The target is a low molecular weight protein arginine phosphatase from Bacillota, an enzyme that removes phosphate from phosphoarginine. The site considered here combines several loops with neighbouring helices, and the binder was an 87-residue helical minibinder.

Target sequence: MKIVFVCTGNTCRSPMAEALARKWCSLNVPERGDIRVMSAGLAALAGSPVSSPALEVMKNEGISLTGHRARRFSEELARDSDLILTMSGSHKKTLVKMFPEAAEKIFTLREFAGEGNTDIADPFGQSAAVYWSCAVEIKELIDKIFHKIIKPTQGT

Starting binder: QSLLERFVEDLEEIFEEFGVDELIDVLRKQVEKNGVKKVEDLKDLHFSVLENEDMASQLAERLTLKQFNEFVDRFYEIAFEKYGVKQ

Structure prediction before any mutation:
């Protein structure tokens, strides 16, 4: 199962979502090596590092993103992904327009969690506290989503 | 002429080239909102414009996927070469 998180630049919200989802899988379903998570950006500058505030926030979660390099969302990702989770309704609208064949697997993060469909606010240009609040919000939504679609292997 | 006005003028040619010059006012509002005030602030300009979700969505409504990616590449080329924005 391949899940792709999408924002605009792939330097803040979507790398945090990727990292938090990967950590969730390692803690809750370590035997599920078939689950793959990635992130990309609609207008990413390929190779860009994660923003400094996002690096600091993830470090506090015990996660290093110093190795993350931004990637632009591509036709290959649209075709090869099983689920595409966007940070906002605007991201979803853009992806559906650009990749109409993938429309049925594109959702906002909050929509897919069953939490309405309000956006994950862009923390760009704001304080570290805003970035931290963004990460906490994403973490809570990731937990709900992955409990819903990724079930632990039961002893049977 | 403000740094903001020079940046917008440099981009107007690209907007016209791609047939999206009606979005120039959206561009101006977004760059002003993010408050570029000094030459040192130019490193954040790409976040002010292309990180903006409304701008990306409106470009995608008007451009093919190929044109959208070319527009984004041209934007980063100008930002890097002329305004010193780092990768």
């Amino acid at each position: 199962m391949k899940i792709v998180f999408v924002c605009t630049g792939n330097t803040c919200r979507s790398p945090m979502a990727e990292a938090l989802a990967r950590k969730w899988c390692s803690l809750n379903v370590p035997e599920r090596g078939d689950i793959r998570v990635m992130s990309a950006g609609l207008a990413a500058l390929a190779g860009s590092p994660v923003s400094s505030p996002a690096l600091e926030v993830m470090k506090n979660e015990g996660i290093s993103l110093t190795g993350h390099r931004a990637r632009r969302f591509s036709e290959e990702l649209a075709r090869d992904s099983d689920l595409i989770l966007t940070m906002s309704g605007s991201h979803k609208k853009t992806l559906v327009k650009m990749f109409p064949e993938a429309a049925e697997k594109i959702f906002t993060l909050r929509e897919f969690a069953g939490e309405g469909n309000t956006d994950i606010a862009d923390p760009f240009g704001q304080s570290a506290a805003v970035y931290w609040s963004c990460a906490v919000e994403i973490k809570e939504l990731i937990d709900k989503i992955f409990h819903k679609i990724i079930k632990p292997t039961q002893g049977t | 002429q403000s740094l903001l006005e020079r940046f917008v003028e440099d981009l107007e040619e690209i907007f016209e080239e791609f047939g999206v010059d009606e979005l120039i006012d959206v561009l101006r509002k977004q760059v002003e909102k993010n408050g570029v005030k000094k030459v040192e602030d130019l490193k954040d300009l790409h976040f002010s414009v292309l990180e903006n979700e409304d701008m990306a969505s409106q470009l995608a409504e008007r451009l093919t996927l190929k044109q959208f990616n070319e527009f984004v590449d041209r934007f980063y080329e100008i930002a890097f070469e002329k305004y010193g924005v780092k990768q």

All structures and outcomes below are computed predictions, and none has been checked by experiment. Each trial edited the binder and was compared with the reference, the best design up to that point. Only a variant that ranked higher replaced the reference.

## Trial 1: D44E

D44E, in binder helix 3, ranked level with the reference and was not kept. Both aspartate and glutamate rested against target F124, so lengthening the acid brought no new partner.

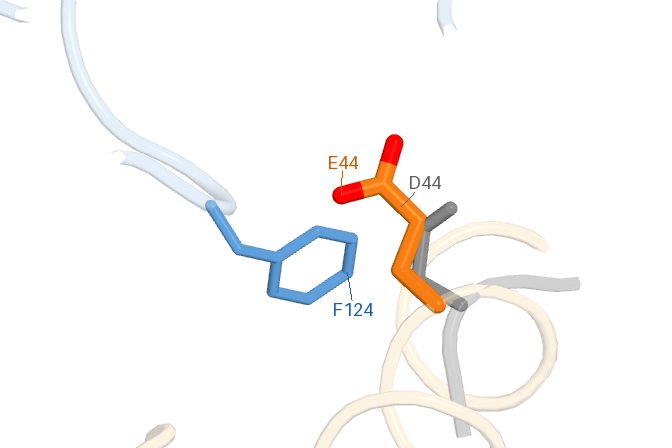
D44E beside target F124, with the old side chain in gray, the new one in orange and the target in blue. Here and below, any dashes link polar atoms that lie close in one sampled model; some don't hold up in repeat predictions, and the text doesn't count them.

## Trial 2: A56I

A56I, in helix 4, ranked higher and was carried forward. Alanine had only grazed target T94, whereas isoleucine lightly touched T8, L42 and A43 as well. Binder E53 also gained a hydrogen bond to target H91. The larger nonpolar side chain may have filled spare room and helped seat the helix.

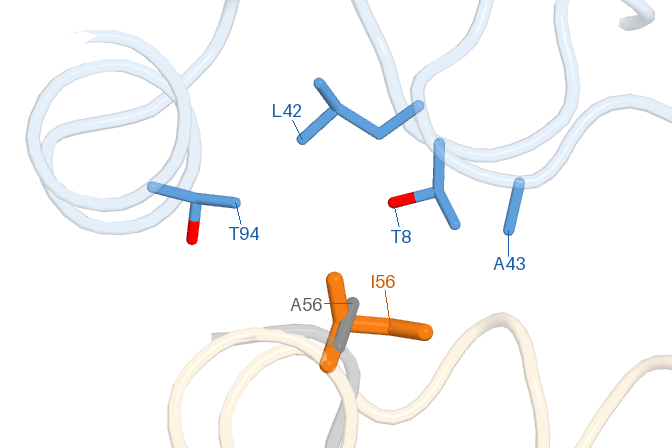
A56I among target T8, L42, A43 and T94.

## Trial 3: H46T

With H46T in helix 3, the design ranked higher and became the reference. Neither histidine nor threonine made a steady contact with the target, so the contacts do not explain the gain.

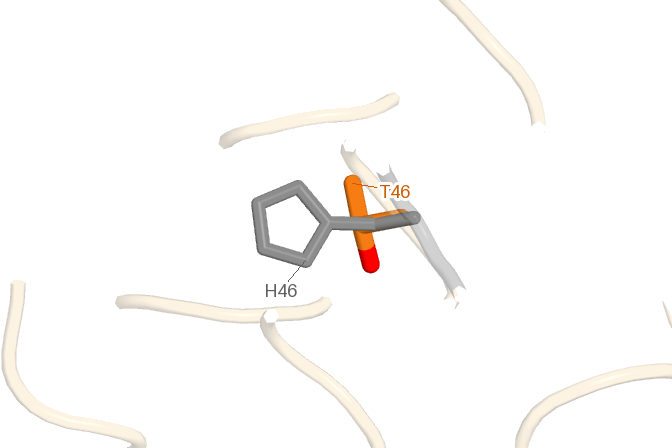
H46T, with no target residue close enough to be drawn.

## Trial 4: F47L

F47L left the ranking essentially unchanged and was set aside. The helix 3 phenylalanine had lain against target L45 and F124, while leucine kept only F124. That nonpolar contact apparently sufficed.

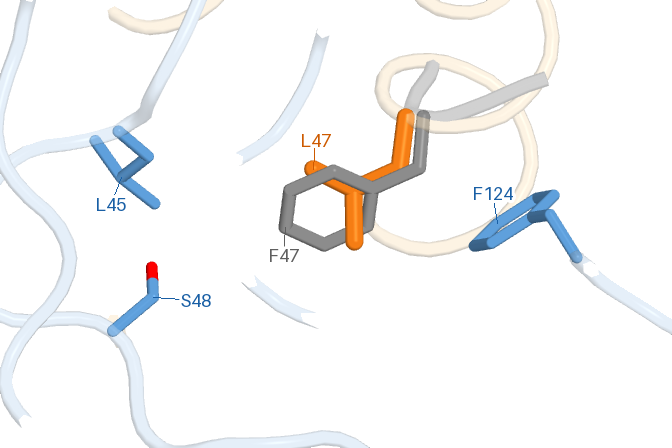
F47L near target L45, S48 and F124.

## Trial 5: E53F

E53F, in helix 4, ranked lower. Glutamate had formed a salt bridge with target R13 and hydrogen bonds with S88, H91 and, through backbone, S90, although it lay near the acidic D119 and D122. Phenylalanine packed against target T8, L42, S90 and H91 but made none of those bonds. That packing, and a salt bridge gained between binder E61 and target K93, seemingly could not replace the polar network.

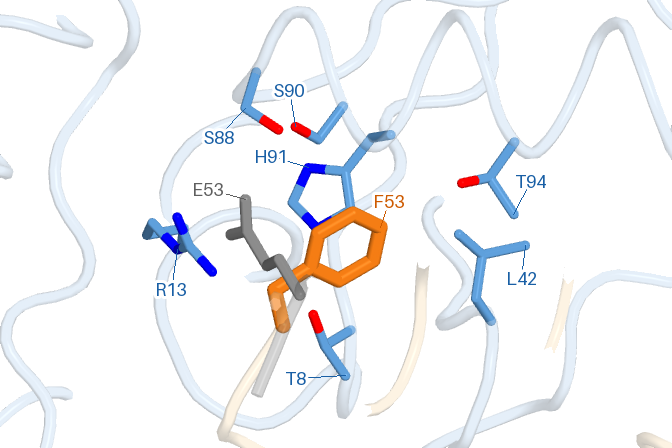
E53F among target T8, R13, L42, S88, S90, H91 and T94.

## Trial 6: F47Y and D73E

Together, F47Y and D73E ranked lower. Tyrosine kept target F124 and hydrogen-bonded to S48 but lost L45. In helix 5, glutamate preserved the aspartate's salt bridge with target R72, and binder E61 again paired with target K93. This trial alone could not assign the loss to either edit.

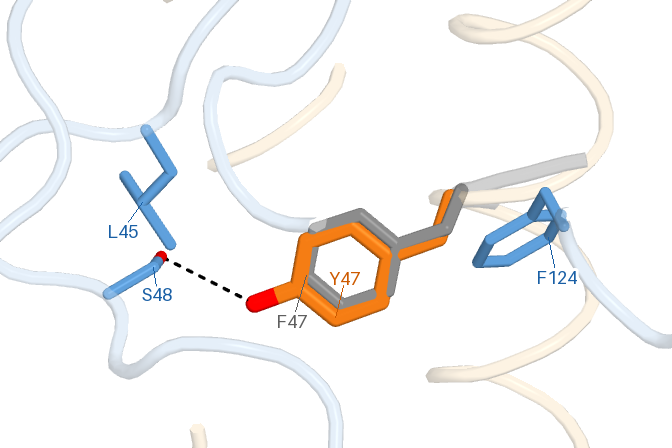
F47Y near target L45, S48 and F124.

## Trial 7: N69Q

N69Q, in helix 5, tied with the reference. Glutamine retained the asparagine's hydrogen bond to target R72 and added packing against it, suggesting that either amide suited this spot. The bridge from binder E61 to target K93 reappeared without evident benefit.

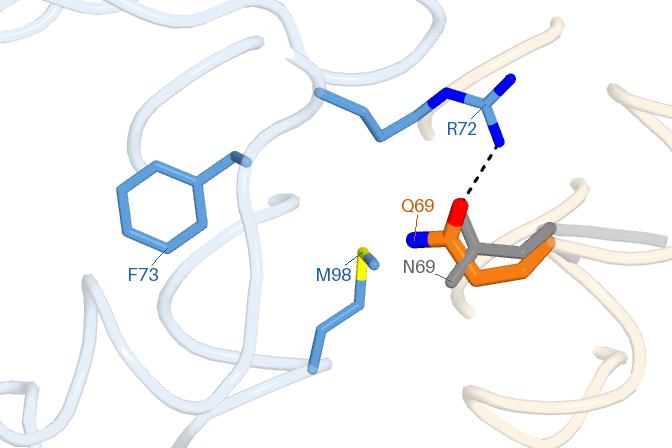
N69Q near target R72, F73 and M98.

## Trial 8: F47Y and I56V

The pairing of F47Y with I56V ranked about the same as the reference, and neither was kept. Tyrosine held both target L45 and F124 while hydrogen-bonding to S48. Valine exchanged isoleucine's scattered light contacts for packing on target L42, which binder F68 now also reached. Both swaps preserved the side chain's general character, which may explain the tolerance.

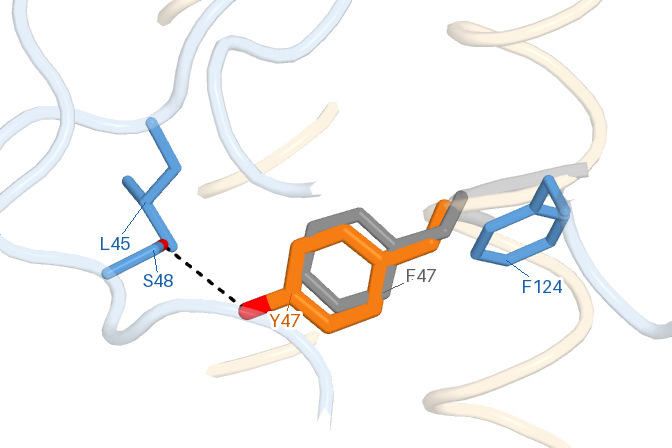
F47Y, shown with target L45, S48 and F124.

## Trial 9: E51S

E51S, in helix 3, made no real difference to the ranking. Glutamate had packed against target T8 and F124 and hydrogen-bonded to the G9 backbone, but sat near the like charge of D122. Serine merely brushed T8 and D122. Relief from repulsion may have offset the lost contacts.

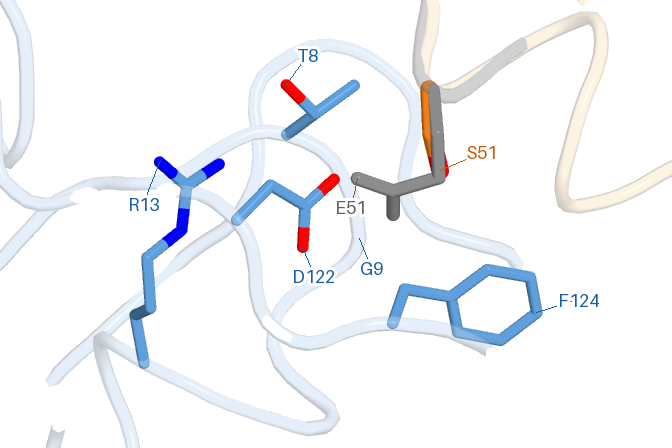
E51S near target T8, G9, R13, D122 and F124.

## Trial 10: F47Y

On its own, F47Y ranked level with the reference. Tyrosine stayed on target F124 and gave up L45, much as leucine had. Because this edit was neutral alone, the drop in trial 6 probably came from D73E or from the combination.

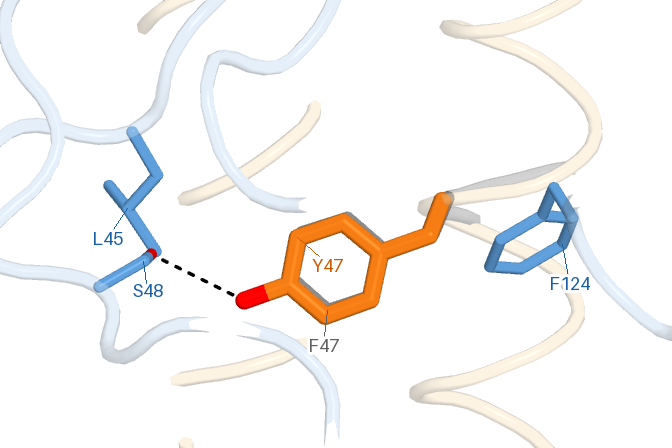
F47Y alongside target L45, S48 and F124.

## Trial 11: D44Y and S57V

D44Y with S57V ranked higher, and both edits entered the reference. The aspartate by then had no steady target contact, whereas tyrosine packed against target F124. In helix 4, serine had only skimmed target S90, K93 and T94, while valine sat against S90 and K93. Binder I56 also settled onto target T94, and binder E61 onto K97.

An aromatic ring suits a phenylalanine neighbour, and valine can cover the nonpolar stem of a lysine. Either or both could have helped, since neither edit was tried alone.

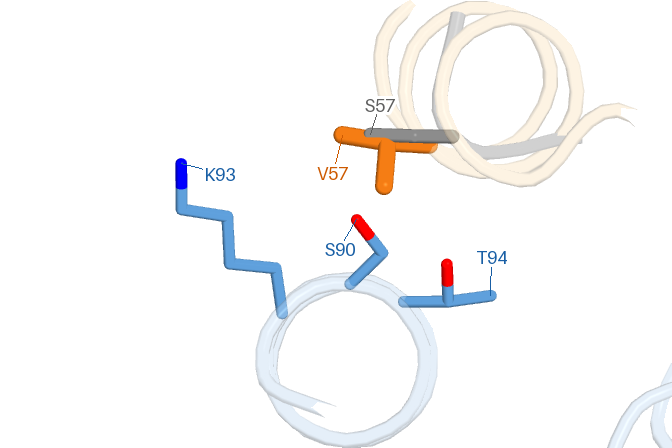
S57V against target S90, K93 and T94.

## Trial 12: E61D

The ranking held steady with E61D in helix 4, so glutamate stayed. Aspartate kept the packing against target K97 and added a salt bridge to it, while binder A60 also reached K97. As with the earlier K93 bridges, an extra charge pair brought no clear gain, perhaps because water competes for such charges.

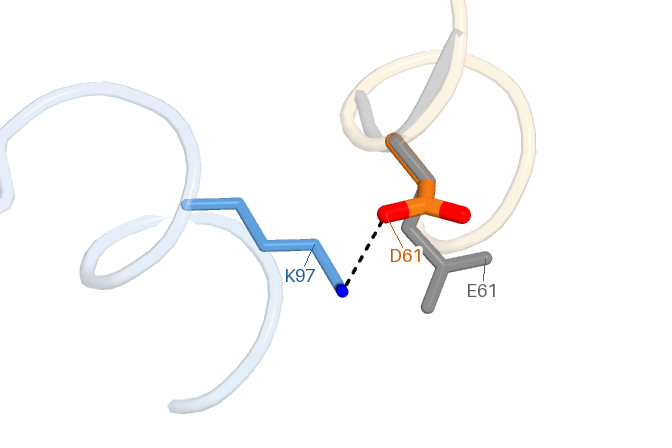
E61D beside target K97.

## Trial 13: E53D

E53D ranked lower. Aspartate still touched target S90 and remained near the acidic D119, but lost the R13 salt bridge and the hydrogen bonds to S88 and H91. Binder E61 also left target K97. Taken with E53F, this suggested that the position needed both a negative charge and glutamate's reach.

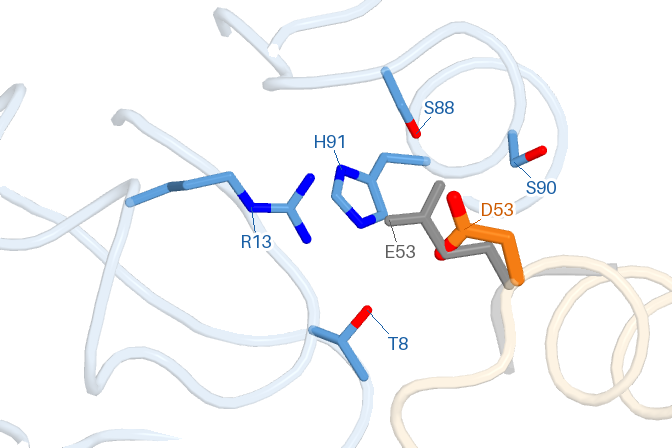
E53D near target T8, R13, S88, S90 and H91.

## Trial 14: L65M

L65M, in helix 5, ranked neither higher nor lower and was dropped. Leucine had contacted target E75, M98 and F99, while methionine kept only F99. Elsewhere, binder S48 gained target F124 and binder E61 lost K97. A flexible nonpolar side chain appeared adequate here.

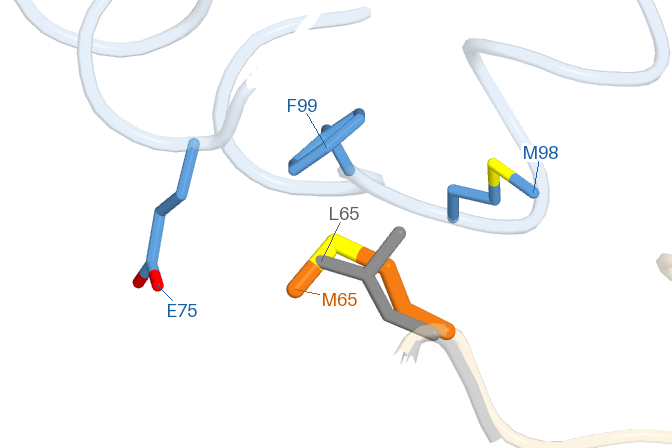
L65M near target E75, M98 and F99.

## Trial 15: F47K

The F47K variant ranked lower. Lysine touched target F124 but not L45, and binder E51 and E61 lost their packing on target F124 and K97, respectively. Leucine and tyrosine had given up L45 without penalty, so the likelier cause was a charge placed against a nonpolar patch.

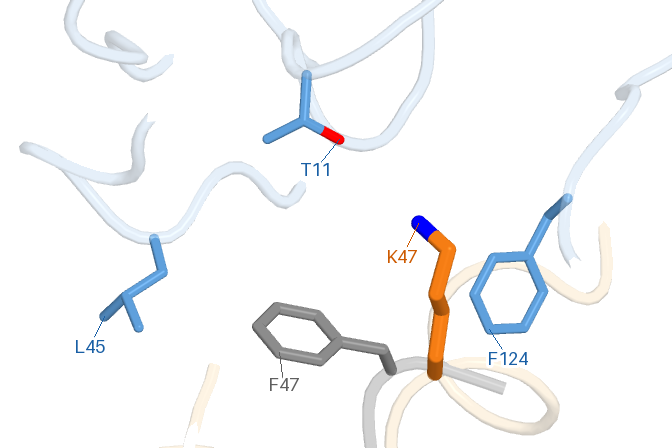
F47K near target T11, L45 and F124.

## Trial 16: E51L and Y76I

Combining E51L and Y76I ranked far lower. Leucine only grazed target T8, where glutamate had packed against T8 and F124. In helix 5, tyrosine had hydrogen-bonded to the target A43 backbone and covered A44 and L45, while isoleucine kept only L45. Binder F47 also lost target F124, and binder E61 lost K97. The earlier tolerance of E51S made Y76I the stronger suspect, though leucine may have carried its own cost.

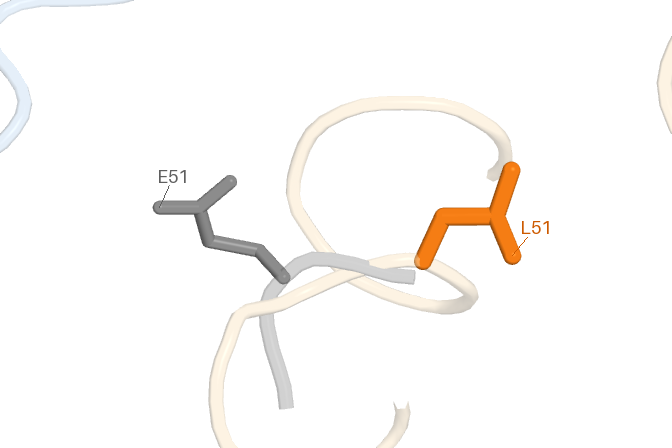
E51L, with the old binder laid onto the new pose and no target residue close enough to be drawn.

## Trial 17: F68I and D73E

F68I and D73E, both in helix 5, ranked far lower as a pair. Isoleucine still met target M98, and glutamate still bridged to target R72. In helix 4, however, binder I56 moved from target T94 to L42, and binder V57 lost target K93. Altered side-chain shapes may have shifted the fit, but the contacts did not reveal which edit was responsible.

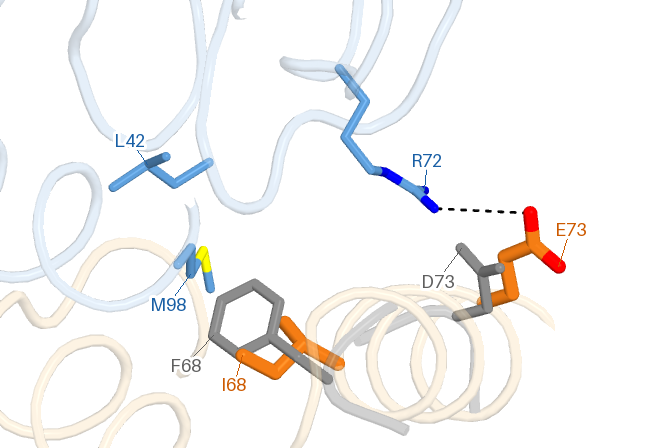
F68I and D73E with target L42, R72 and M98.

## Trial 18: A60L and Y76L

A60L with Y76L ranked far lower. The variant could not be placed reliably on the target, so its contacts were unknown. In the reference, the helix 4 alanine had fitted against target T94 and M98, where leucine might be too bulky. Leucine at position 76 also lacked the hydroxyl for bonding to the target A43 backbone. Either change could have contributed.

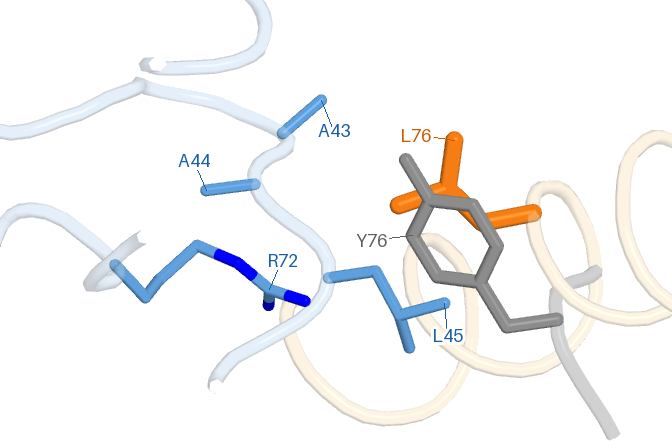
Y76L near target A43, A44, L45 and R72.

## The resulting design

The best design came from trial 11 and carried A56I, H46T, D44Y and S57V. It ranked far higher than the start, and its interface was predicted with confidence.

Final binder: QSLLERFVEDLEEIFEEFGVDELIDVLRKQVEKNGVKKVEDLKYLTFSVLENEDMIVQLAERLTLKQFNEFVDRFYEIAFEKYGVKQ

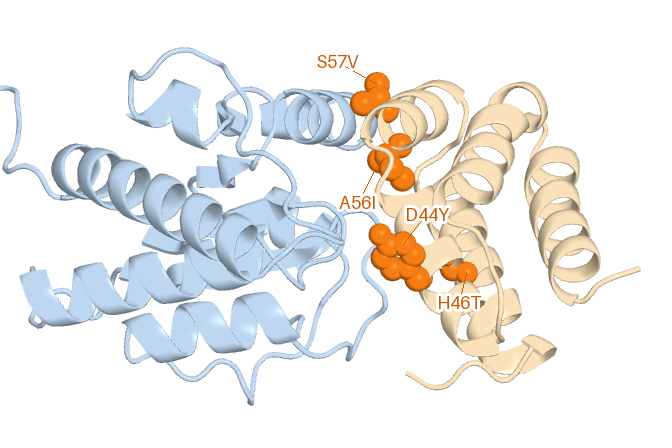
The whole final complex, with the target in pale blue, the binder in pale orange and side chains that differ from the start as orange spheres.

## What this target wants

The predictions favored glutamate at binder position 53, long enough to reach target R13, S88 and H91. Around it, they favored nonpolar packing: I56 on target T94, V57 on S90 and K93, and the small A60 on T94 and M98, with L65 and F68 extending the cover over M98 and F99.

Target F124 was best met by uncharged, largely hydrophobic side chains, with tyrosine at binder position 44 and phenylalanine, leucine or tyrosine at 47. Binder N69, V72 and D73 surrounded target R72, while binder Y76 lay along the target loop from A43 to L45. T46 was favored for reasons the interface did not show, and positions 51, 61, 65 and 69 each tolerated a substitution without gain.

The predictions argued most directly against shortening E53, making it aromatic, or putting lysine at 47. They also suggested keeping A60, F68, D73 and Y76, although those were changed only in pairs. Extra salt bridges to target K93 or K97 offered no clear predicted advantage.